# Substitutions in a nanobody against a DUF523 protein

The starting nanobody covered a largely nonpolar surface on a DUF523 domain-containing protein from a Tissierellia bacterium. A strand crossed this patch, along with several helical segments, one of them bearing charged side chains. All structures and binding outcomes described here came from computation, and none was measured.

Target sequence: MKLLISACLLGTPCRYNAEALKKINLYDFELYPLCPEILGGFPTPRPPSERQDKKVVNIRGEDVSEGFYLGAHAALDFMRKENIQMALLKENSPSCGVRSIYDGSFTGRKIKGRGIFTELLLENGYRVYSENQIEILKEELDEKKKKENQSGP

Starting nanobody: QVQLVESGGGLVQAGGSLRLSCAASGRTEYILVMGWFRQAPGKEREFVAAIDLNGGSTYYADSVKGRFTISRDNAKNTVYLQMNSLKPEDTAVYYCAAGLIPAGPGYSRLFFPYWGQGTQVTVSS

Structure prediction before any mutation:
């Protein structure tokens, strides 16, 4: 089962719930680690960014929206070409947040919302999960294993 | 969608040198890192070296630092591993790998979706 994964969930510098990832064996997937922001031309490291409605601004006050949208579309193009139907994305990221994002004030306040890439994927019918939804992703893996076992001799 | 082909493996005496090559073909436009792993009989596949294709930064396992050098040609589709001062402990199948994010310290094979078939390196005493 092919799975696109936010690179920071594999131990690049970011904060996430590492205990949730222990509930699933990532080696059961054909993993495609990717960062939409790198595809959009941003360096590593880069100033923190937060989403403000349809725009993305960084902590220096610069509008960095174009790079975020270019990166999201490049990542979607990659998923189409590799025939990848689902993604595990980092919650609260301005690219990858699934149920929540930071509110654009750079104060640590979170609101209900989606990252630019997540929104694009959902609009195009892709399955998207965060590290906080690992049980659902595990259920999909288990259902695929059942189908393969039912086809065996 | 990406094919990696290793070459340059073989039999060499201890203290000798070999140069491995890895050519990438197919959908290479998203590749940001290439590197080498190795697997000795009965052991887990272990990281050897990696190079960022944009910035040229290199990373090495401690066991090969100072002896092995990873490099690339001006086209970012080919990387090389120069292996000097070879020891019998370097005997392994060497695998080329490619990934979609830049290399970093402590690099795991989980970061590499693409793998070659491997080339045997045997170092005799």
């Amino acid at each position: 089962m092919k799975l696109l994964i936010s690179a920071c969930l594999l131990g690049t510098p970011c904060r996430y719930n590492a205990e949730a990832l222990k509930k699933i064996n990532l080696y059961d997937f054909e993993l495609y680690p990717l960062c939409p922001e790198i595809l959009g031309g941003f360096p590593t490291p880069r100033p923190p960014s937060e989403r403000q409605d349809k725009k993305v601004v960084n902590i220096r006050g610069e509008d960095v929206s174009e790079g975020f949208y270019l990166g999201a579309h490049a990542a979607l193009d990659f998923m189409r070409k590799e025939n990848i139907q689902m993604a595990l994305l980092k919650e609260n990221s301005p690219s990858c947040g699934v149920r929540s994002i930071y509110d654009g004030s750079f104060t640590g306040r979170k609101i209900k919302g989606r990252g630019i890439f997540t929104e694009l994927l959902l609009e195009n019918g892709y399955r998207v999960y965060s590290e906080n939804q690992i049980e659902i992703l595990k259920e999909e893996l288990d259902e695929k294993k059942k189908k393969e076992n039912q086809s065996g001799p | 969608q990406v094919q990696l082909v290793e070459s340059g493996g073989g039999l060499v005496q201890a203290g000798g040198s070999l140069r491995l090559s890895c050519a990438a073909s197919g959908r290479t436009e998203y590749i940001l890192v290439m590197g080498w792993f190795r697997q000795a009989p009965g052991k887990e596949r272990e990281f050897v070296a990696a190079i960022d294709l944009n910035g040229g930064s290199t990373y090495y396992a401690d066991s090969v630092k100072g002896r092995f050098t990873i490099s690339r040609d001006n086209a970012k589709n080919t990387v090389y591993l120069q292996m000097n001062s070879l020891k019998p402990e370097d005997t392994a199948v060497y695998y080329c790998a490619a990934g979609l994010i830049p290399a970093g310290p402590g690099y795991s094979r989980l970061f590499f979706p693409y793998w070659g078939q491997g080339t045997q390196v045997t170092v005799s005493s």

Residues are numbered sequentially along each chain, without an antibody numbering scheme. The binder's CDR3 lay over target A7, L10, T12, Y27, I38 and the strand residues Y32 to L34, while CDR1 met target L39 and the helix carrying D77, F78 and K81. Each mutant was built from the best design so far, the incumbent, and compared with it. Substitutions always refer to the binder.

## F111K and Y114E

In CDR3, F111 rested on target L10 and T12, while Y114 touched target Y32 and hydrogen-bonded to E82. Replacing both was predicted to destabilize the complex severely, leaving no reliable pose. Lysine probably suited the nonpolar patch poorly, and glutamate may have repelled target E82.

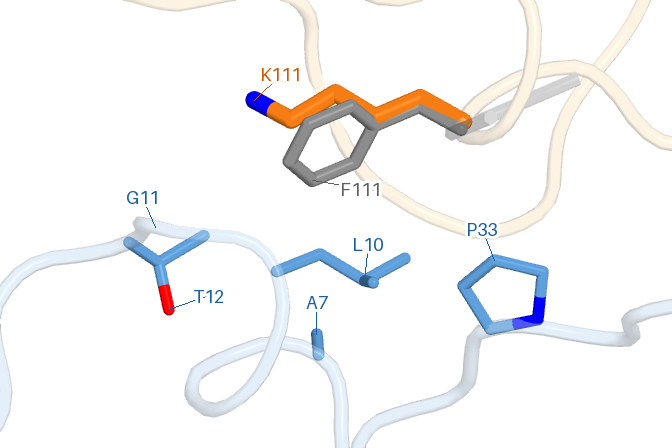
F111K laid onto the earlier pose near target A7, L10, G11, T12 and P33, with the old side chain gray, the new one orange and target residues blue. Throughout, dashed lines are the polar contacts of just the one model drawn; the text counts only contacts that most of the models share.

## R109V and F111W

CDR3 residue R109 leaned on target Y27, and F111 on target L10 and T12. Predicted stability was essentially unchanged, so the starting design remained the incumbent. V109 still met target Y27, and W111 spread across target A7, L10, G11 and P33, although binder P113 lost touch with that proline. The arginine's charge seemed dispensable, and the broader ring brought no evident net benefit.

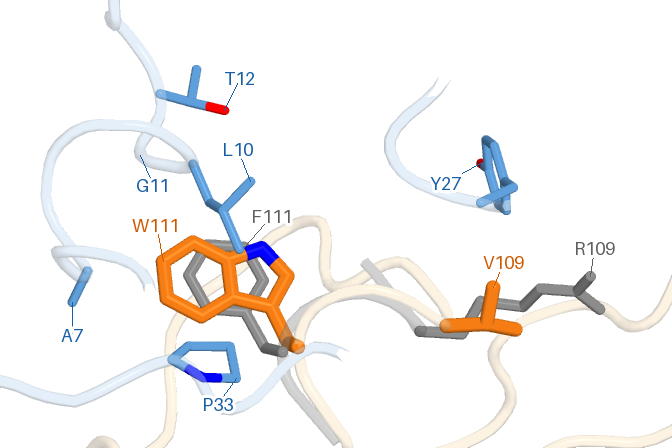
F111W and R109V beside target A7, L10, G11, T12, Y27 and P33.

## R109G and L110I

R109 and its neighbor L110 both contacted target Y27, with L110 also reaching target L10. This mutant was predicted to destabilize the complex. Neither new residue held a lasting contact. Glycine may have loosened the loop, or isoleucine, which branches closer to the backbone, may have fitted poorly where leucine had sat.

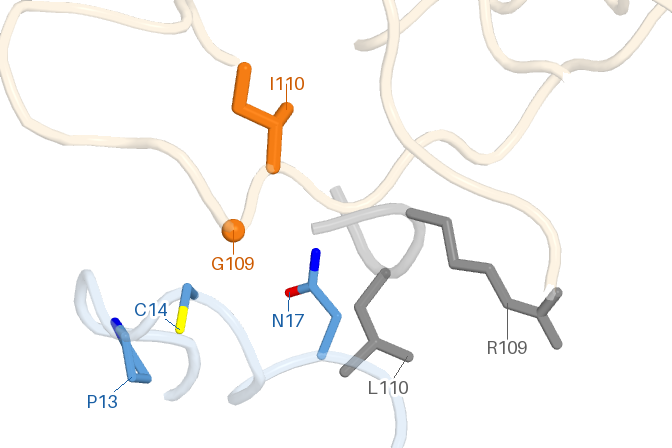
L110I and R109G near target P13, C14 and N17, with the old binder laid onto the new pose.

## L110V and P113L

L110 bridged target L10 and Y27, and P113 of CDR3 sat on the target strand at Y32 and P33. Strong destabilization was predicted, and no dependable pose emerged. Valine may have been too short to span the gap, though the change at 113 could also have contributed.

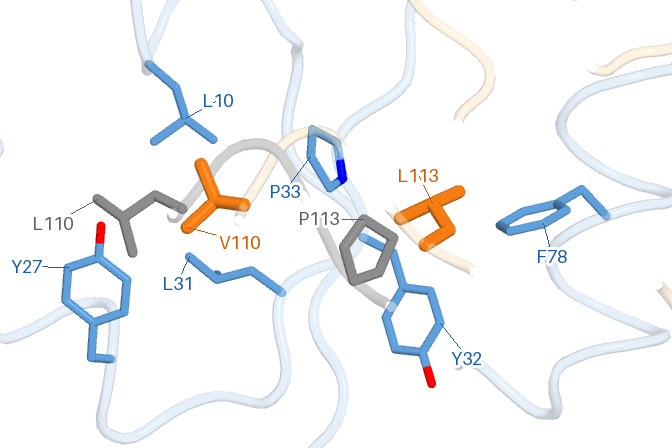
L110V and P113L with target L10, Y27, L31, Y32, P33 and F78.

## N54R and I101V

N54, in CDR2, had no persistent contact, whereas I101, in CDR3, touched target A7 and L34. Together the substitutions were predicted to stabilize the complex, and the mutant became the incumbent. R54 hydrogen-bonded to the backbone of target I38, and V101 kept both of isoleucine's partners, while binder P113 slipped off target P33. Arginine's long reach to a backbone acceptor was a plausible source of the gain, but was not tested alone.

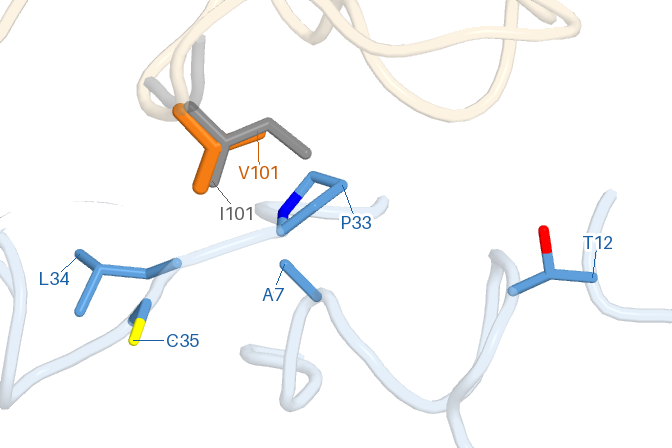
I101V among target A7, T12, P33, L34 and C35.

## Y30I, L32A and F111Y

In CDR1, Y30 hydrogen-bonded to target D77 and lay against F78, and L32 grazed target I38. F111 touched target L10. The three changes were predicted to destabilize the complex greatly. I30 kept target F78 but could not bond to D77, and A32 made no lasting contact. Y111 gained a hydrogen bond to the target L10 backbone, yet binder L100 and P102 lost target Y32 and I38, respectively. These losses probably outweighed the gains.

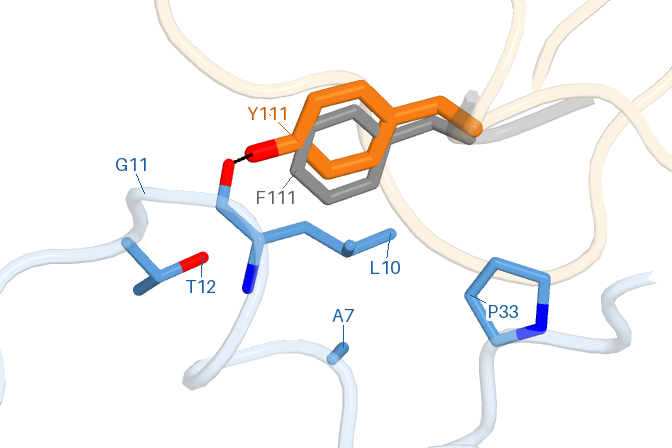
F111Y next to target A7, L10, G11, T12 and P33.

## G55D, F111L and P113I

G55 of CDR2 had no regular partner, F111 touched target L10, and P113 touched target Y32. This combination was predicted to stabilize the complex and took over as incumbent. L111 reached target L10 and T12, I113 covered target Y32 and P33, and D55 remained free. Binder Y30 picked up target A74, while L100 and Y114 let go of target Y32. The two aliphatic side chains may have fitted the nonpolar surface more closely.

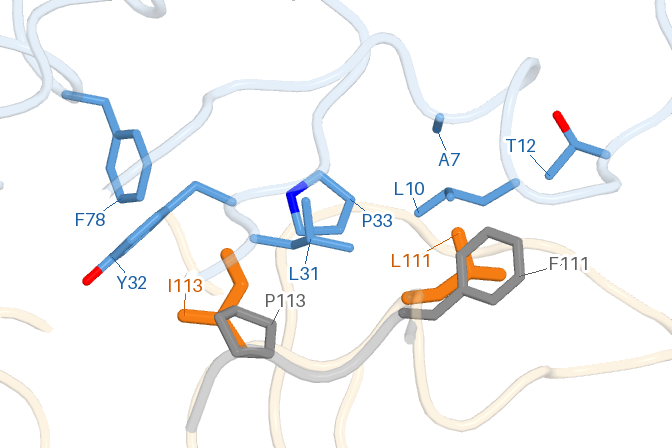
F111L and P113I against target A7, L10, T12, L31, Y32, P33 and F78.

## R54G, L100F and L111A

In this incumbent, R54 bonded to the backbone of target F42. L100 of CDR3 contacted target L34 and F78, and L111 contacted target L10 and T12. The prediction was a large destabilization, without a trustworthy pose. Glycine removed a hydrogen-bond donor, alanine gave up nonpolar surface and phenylalanine may have crowded its site; any of these could have been responsible.

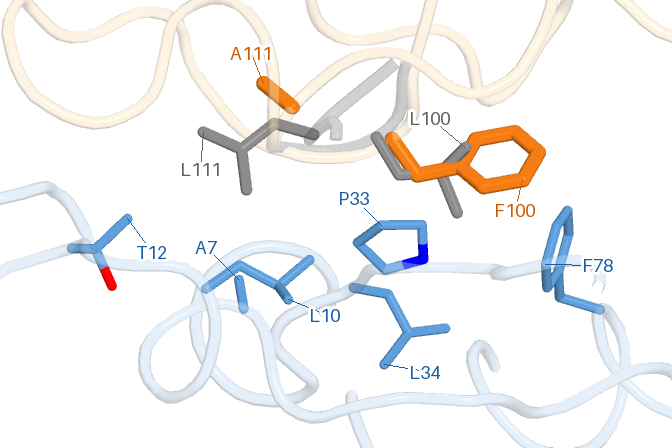
L100F and L111A laid onto the earlier pose, with target A7, L10, T12, P33, L34 and F78.

## R27S and R54F

R27 of CDR1 lay against target K81 despite their like charges, and R54 bonded to the target F42 backbone. Exchanging both arginines was predicted to destabilize the complex sharply. Neither replacement kept a contact. Serine was probably too short, and phenylalanine's side chain could not donate a hydrogen bond. Removing the possible repulsion with target K81 did not make up for this.

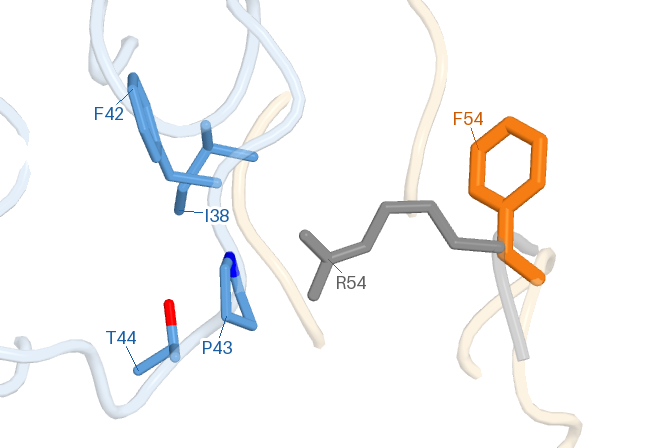
R54F near target I38, F42, P43 and T44.

## L100Y and L110F

L100 sat against target L34 and F78, and L110 against target L10 and Y27. With rings at both positions, the mutant was predicted to be far less stable as a complex and could not be placed with confidence. One or both sites may have lacked room for a flat, rigid side chain.

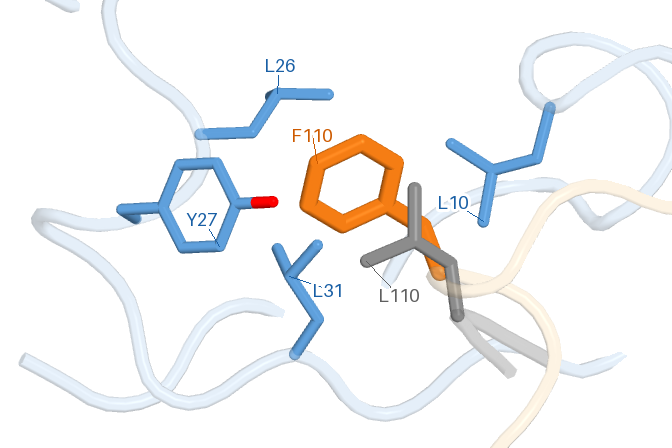
L110F with target L10, L26, Y27 and L31.

## E29K, L111V and I113V

E29 of CDR1 formed a salt bridge with target K81, close to the like-charged D77. L111 touched target L10 and T12, and I113 touched target Y32 and P33. These substitutions were predicted to destabilize the complex heavily. K29 found no partner, V111 kept only target L10, and V113 only target Y32. Binder R27 gained a salt bridge to target E82, but Y114 lost its hydrogen bond there. Charge reversal and shorter side chains were both plausible causes.

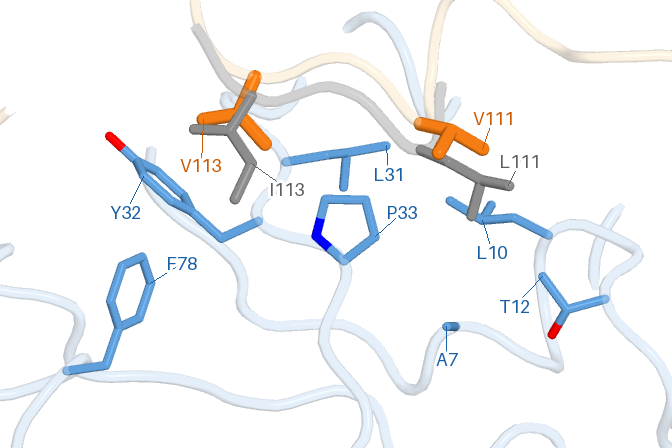
I113V and L111V beside target A7, L10, T12, L31, Y32, P33 and F78.

## D52N, V101Y and S108T

V101 touched target A7, P33 and L34, while D52 in CDR2 and S108 in CDR3 had no sustained contacts. Stabilization of the complex was predicted, making this mutant the incumbent. Y101 retained target A7 and traded the strand for C35 and I38, and binder R54 bonded to the target I38 backbone again. N52 and T108 stayed unengaged. The ring's longer reach was the likeliest explanation, although indirect effects of the other two substitutions remained possible.

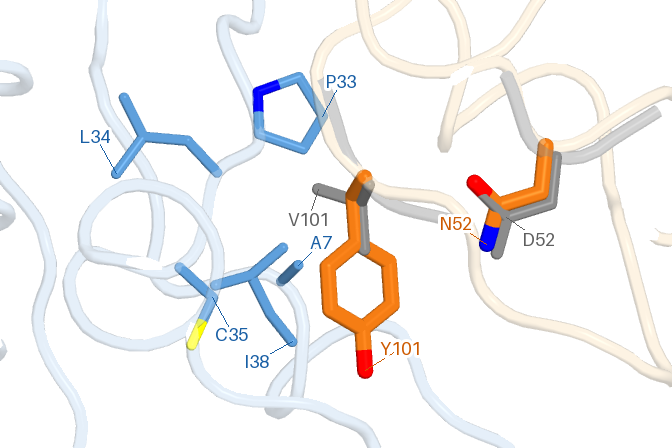
V101Y and D52N, with target A7, P33, L34, C35 and I38.

## Y30L, Y101Q and L110G

Y30 lay along target A74, D77 and F78, hydrogen-bonding to D77. Y101 covered target A7, C35 and I38, and L110 met target L10 and Y27. The mutant was predicted to destabilize the complex drastically, and its pose was uncertain. Losing a hydroxyl at 30, nonpolar character at 101 and the entire side chain at 110 probably weakened several anchors at once.

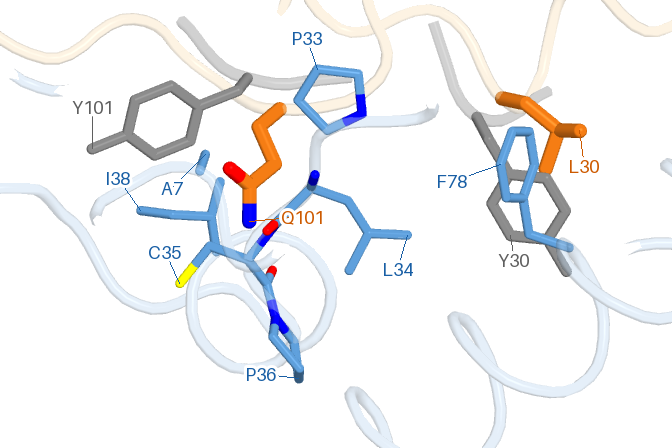
Y101Q and Y30L laid onto the earlier pose, with target A7, P33, L34, C35, P36, I38 and F78.

## P102A, I113N and Y114R

Within CDR3, P102 touched target I38, I113 covered target Y32 and P33, and Y114 lay against target E82 and hydrogen-bonded to it. A large destabilization was predicted, with no credible pose. Asparagine likely matched the nonpolar strand badly, and alanine may have relaxed the loop. Placing a positive charge near target E82 did not rescue the combination.

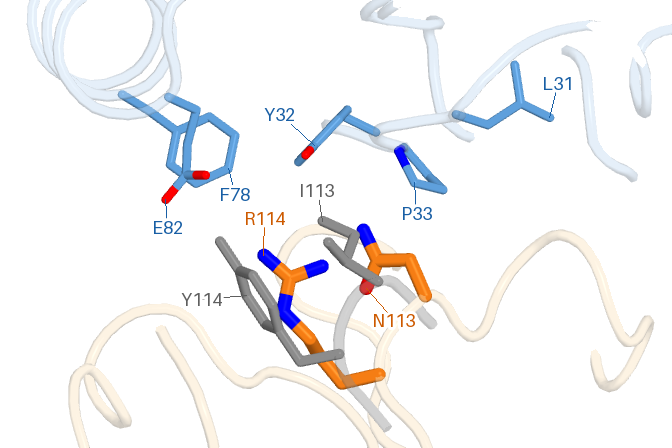
I113N and Y114R near target L31, Y32, P33, F78 and E82.

## R27Y, R54A and L100P

R27 touched target K81, R54 bonded to the target I38 backbone, and L100 contacted target L34 and F78. This set was predicted to destabilize the complex substantially. Y27 of the binder kept target K81 and added a hydrogen bond to E82. However, A54 made no contact, P100 only brushed target P33, and binder P102 lost target I38. The losses at 54 and 100 seemed the likelier causes.

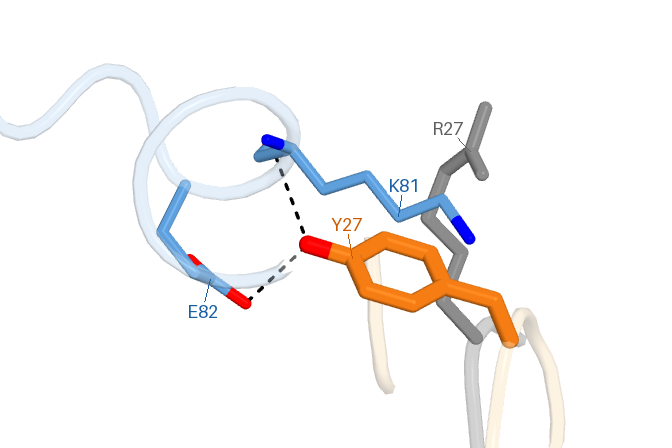
R27Y beside target K81 and E82.

## L32P, L110I and Y114S

Binder L32 lightly touched target I38 and L39, L110 spanned target L10 and Y27, and Y114 bonded to target E82. Here the prediction was severe destabilization, and the binder had no well-defined placement. Proline may have distorted CDR1, serine was probably too short to reach target E82, and isoleucine again altered the branching at 110.

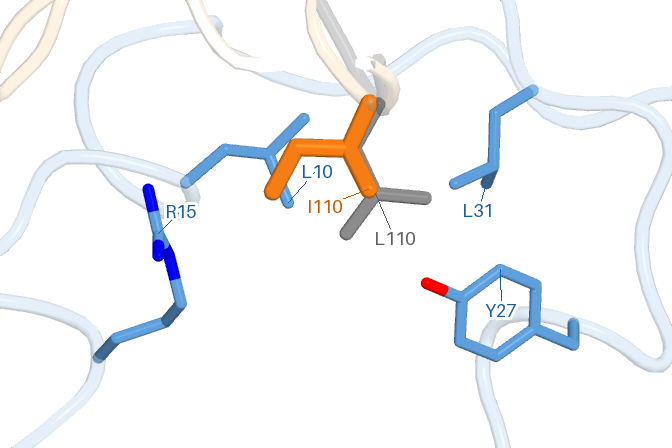
L110I laid onto the earlier pose, with target L10, R15, Y27 and L31.

## R27N, E29Q and Y30R

These CDR1 residues all faced the target's charged helix: R27 touched K81, E29 formed a salt bridge with it, and Y30 lay on A74, D77 and F78. Changing them together was predicted to destabilize the complex profoundly. The binder shifted, and none of the new side chains held a contact. The loop had probably lost its grip on that helix.

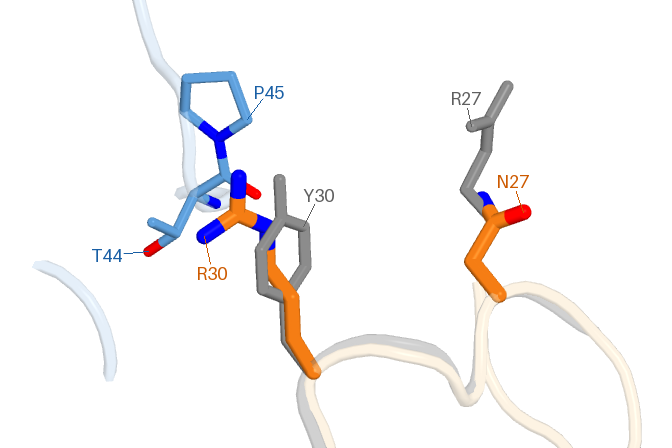
Y30R and R27N near target T44 and P45, with the old binder laid onto the new pose.

## The resulting design and its interface

The best design carried D52N, N54R, G55D, I101Y, S108T, F111L and P113I. Its modelled interface was confident, and it was predicted to form a much more stable complex than the starting nanobody.

Final nanobody: QVQLVESGGGLVQAGGSLRLSCAASGRTEYILVMGWFRQAPGKEREFVAAINLRDGSTYYADSVKGRFTISRDNAKNTVYLQMNSLKPEDTAVYYCAAGLYPAGPGYTRLLFIYWGQGTQVTVSS

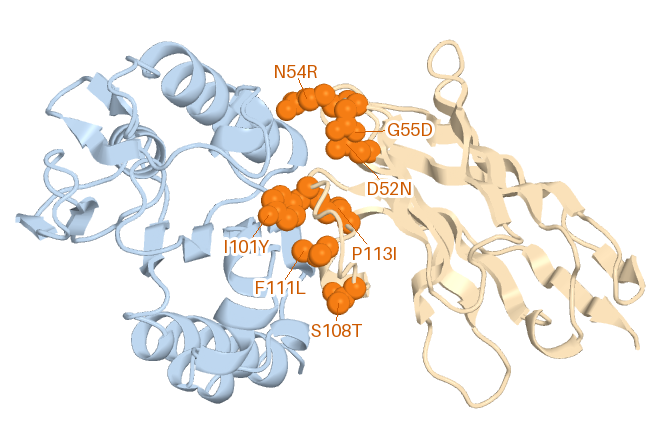
The whole final complex, with the target pale blue, the binder pale orange and side chains that differ from the start shown as orange spheres.

Because substitutions were always combined, preferences at individual positions remained inferences. The predictions favored a nonpolar CDR3 core, with leucine at 100 against target L34 and F78, and at 110 against target L10 and Y27. Every mutant that replaced either leucine fared worse. They also favored leucine at 111 on target L10, isoleucine at 113 on the strand, and Y101 and P102 reaching target I38. Position 101 accepted both aliphatic and aromatic side chains, and 111 tolerated phenylalanine or tryptophan.

Around that core, the predictions favored long or aromatic side chains with suitable polar partners: Y30 for target D77, Y114 for target E82, E29 and R27 beside target K81, and R54 for the backbone near target I38. They argued against polar or very small residues in the core, rings at 100 or 110, and replacing the tyrosines and charged residues that held the target's helix.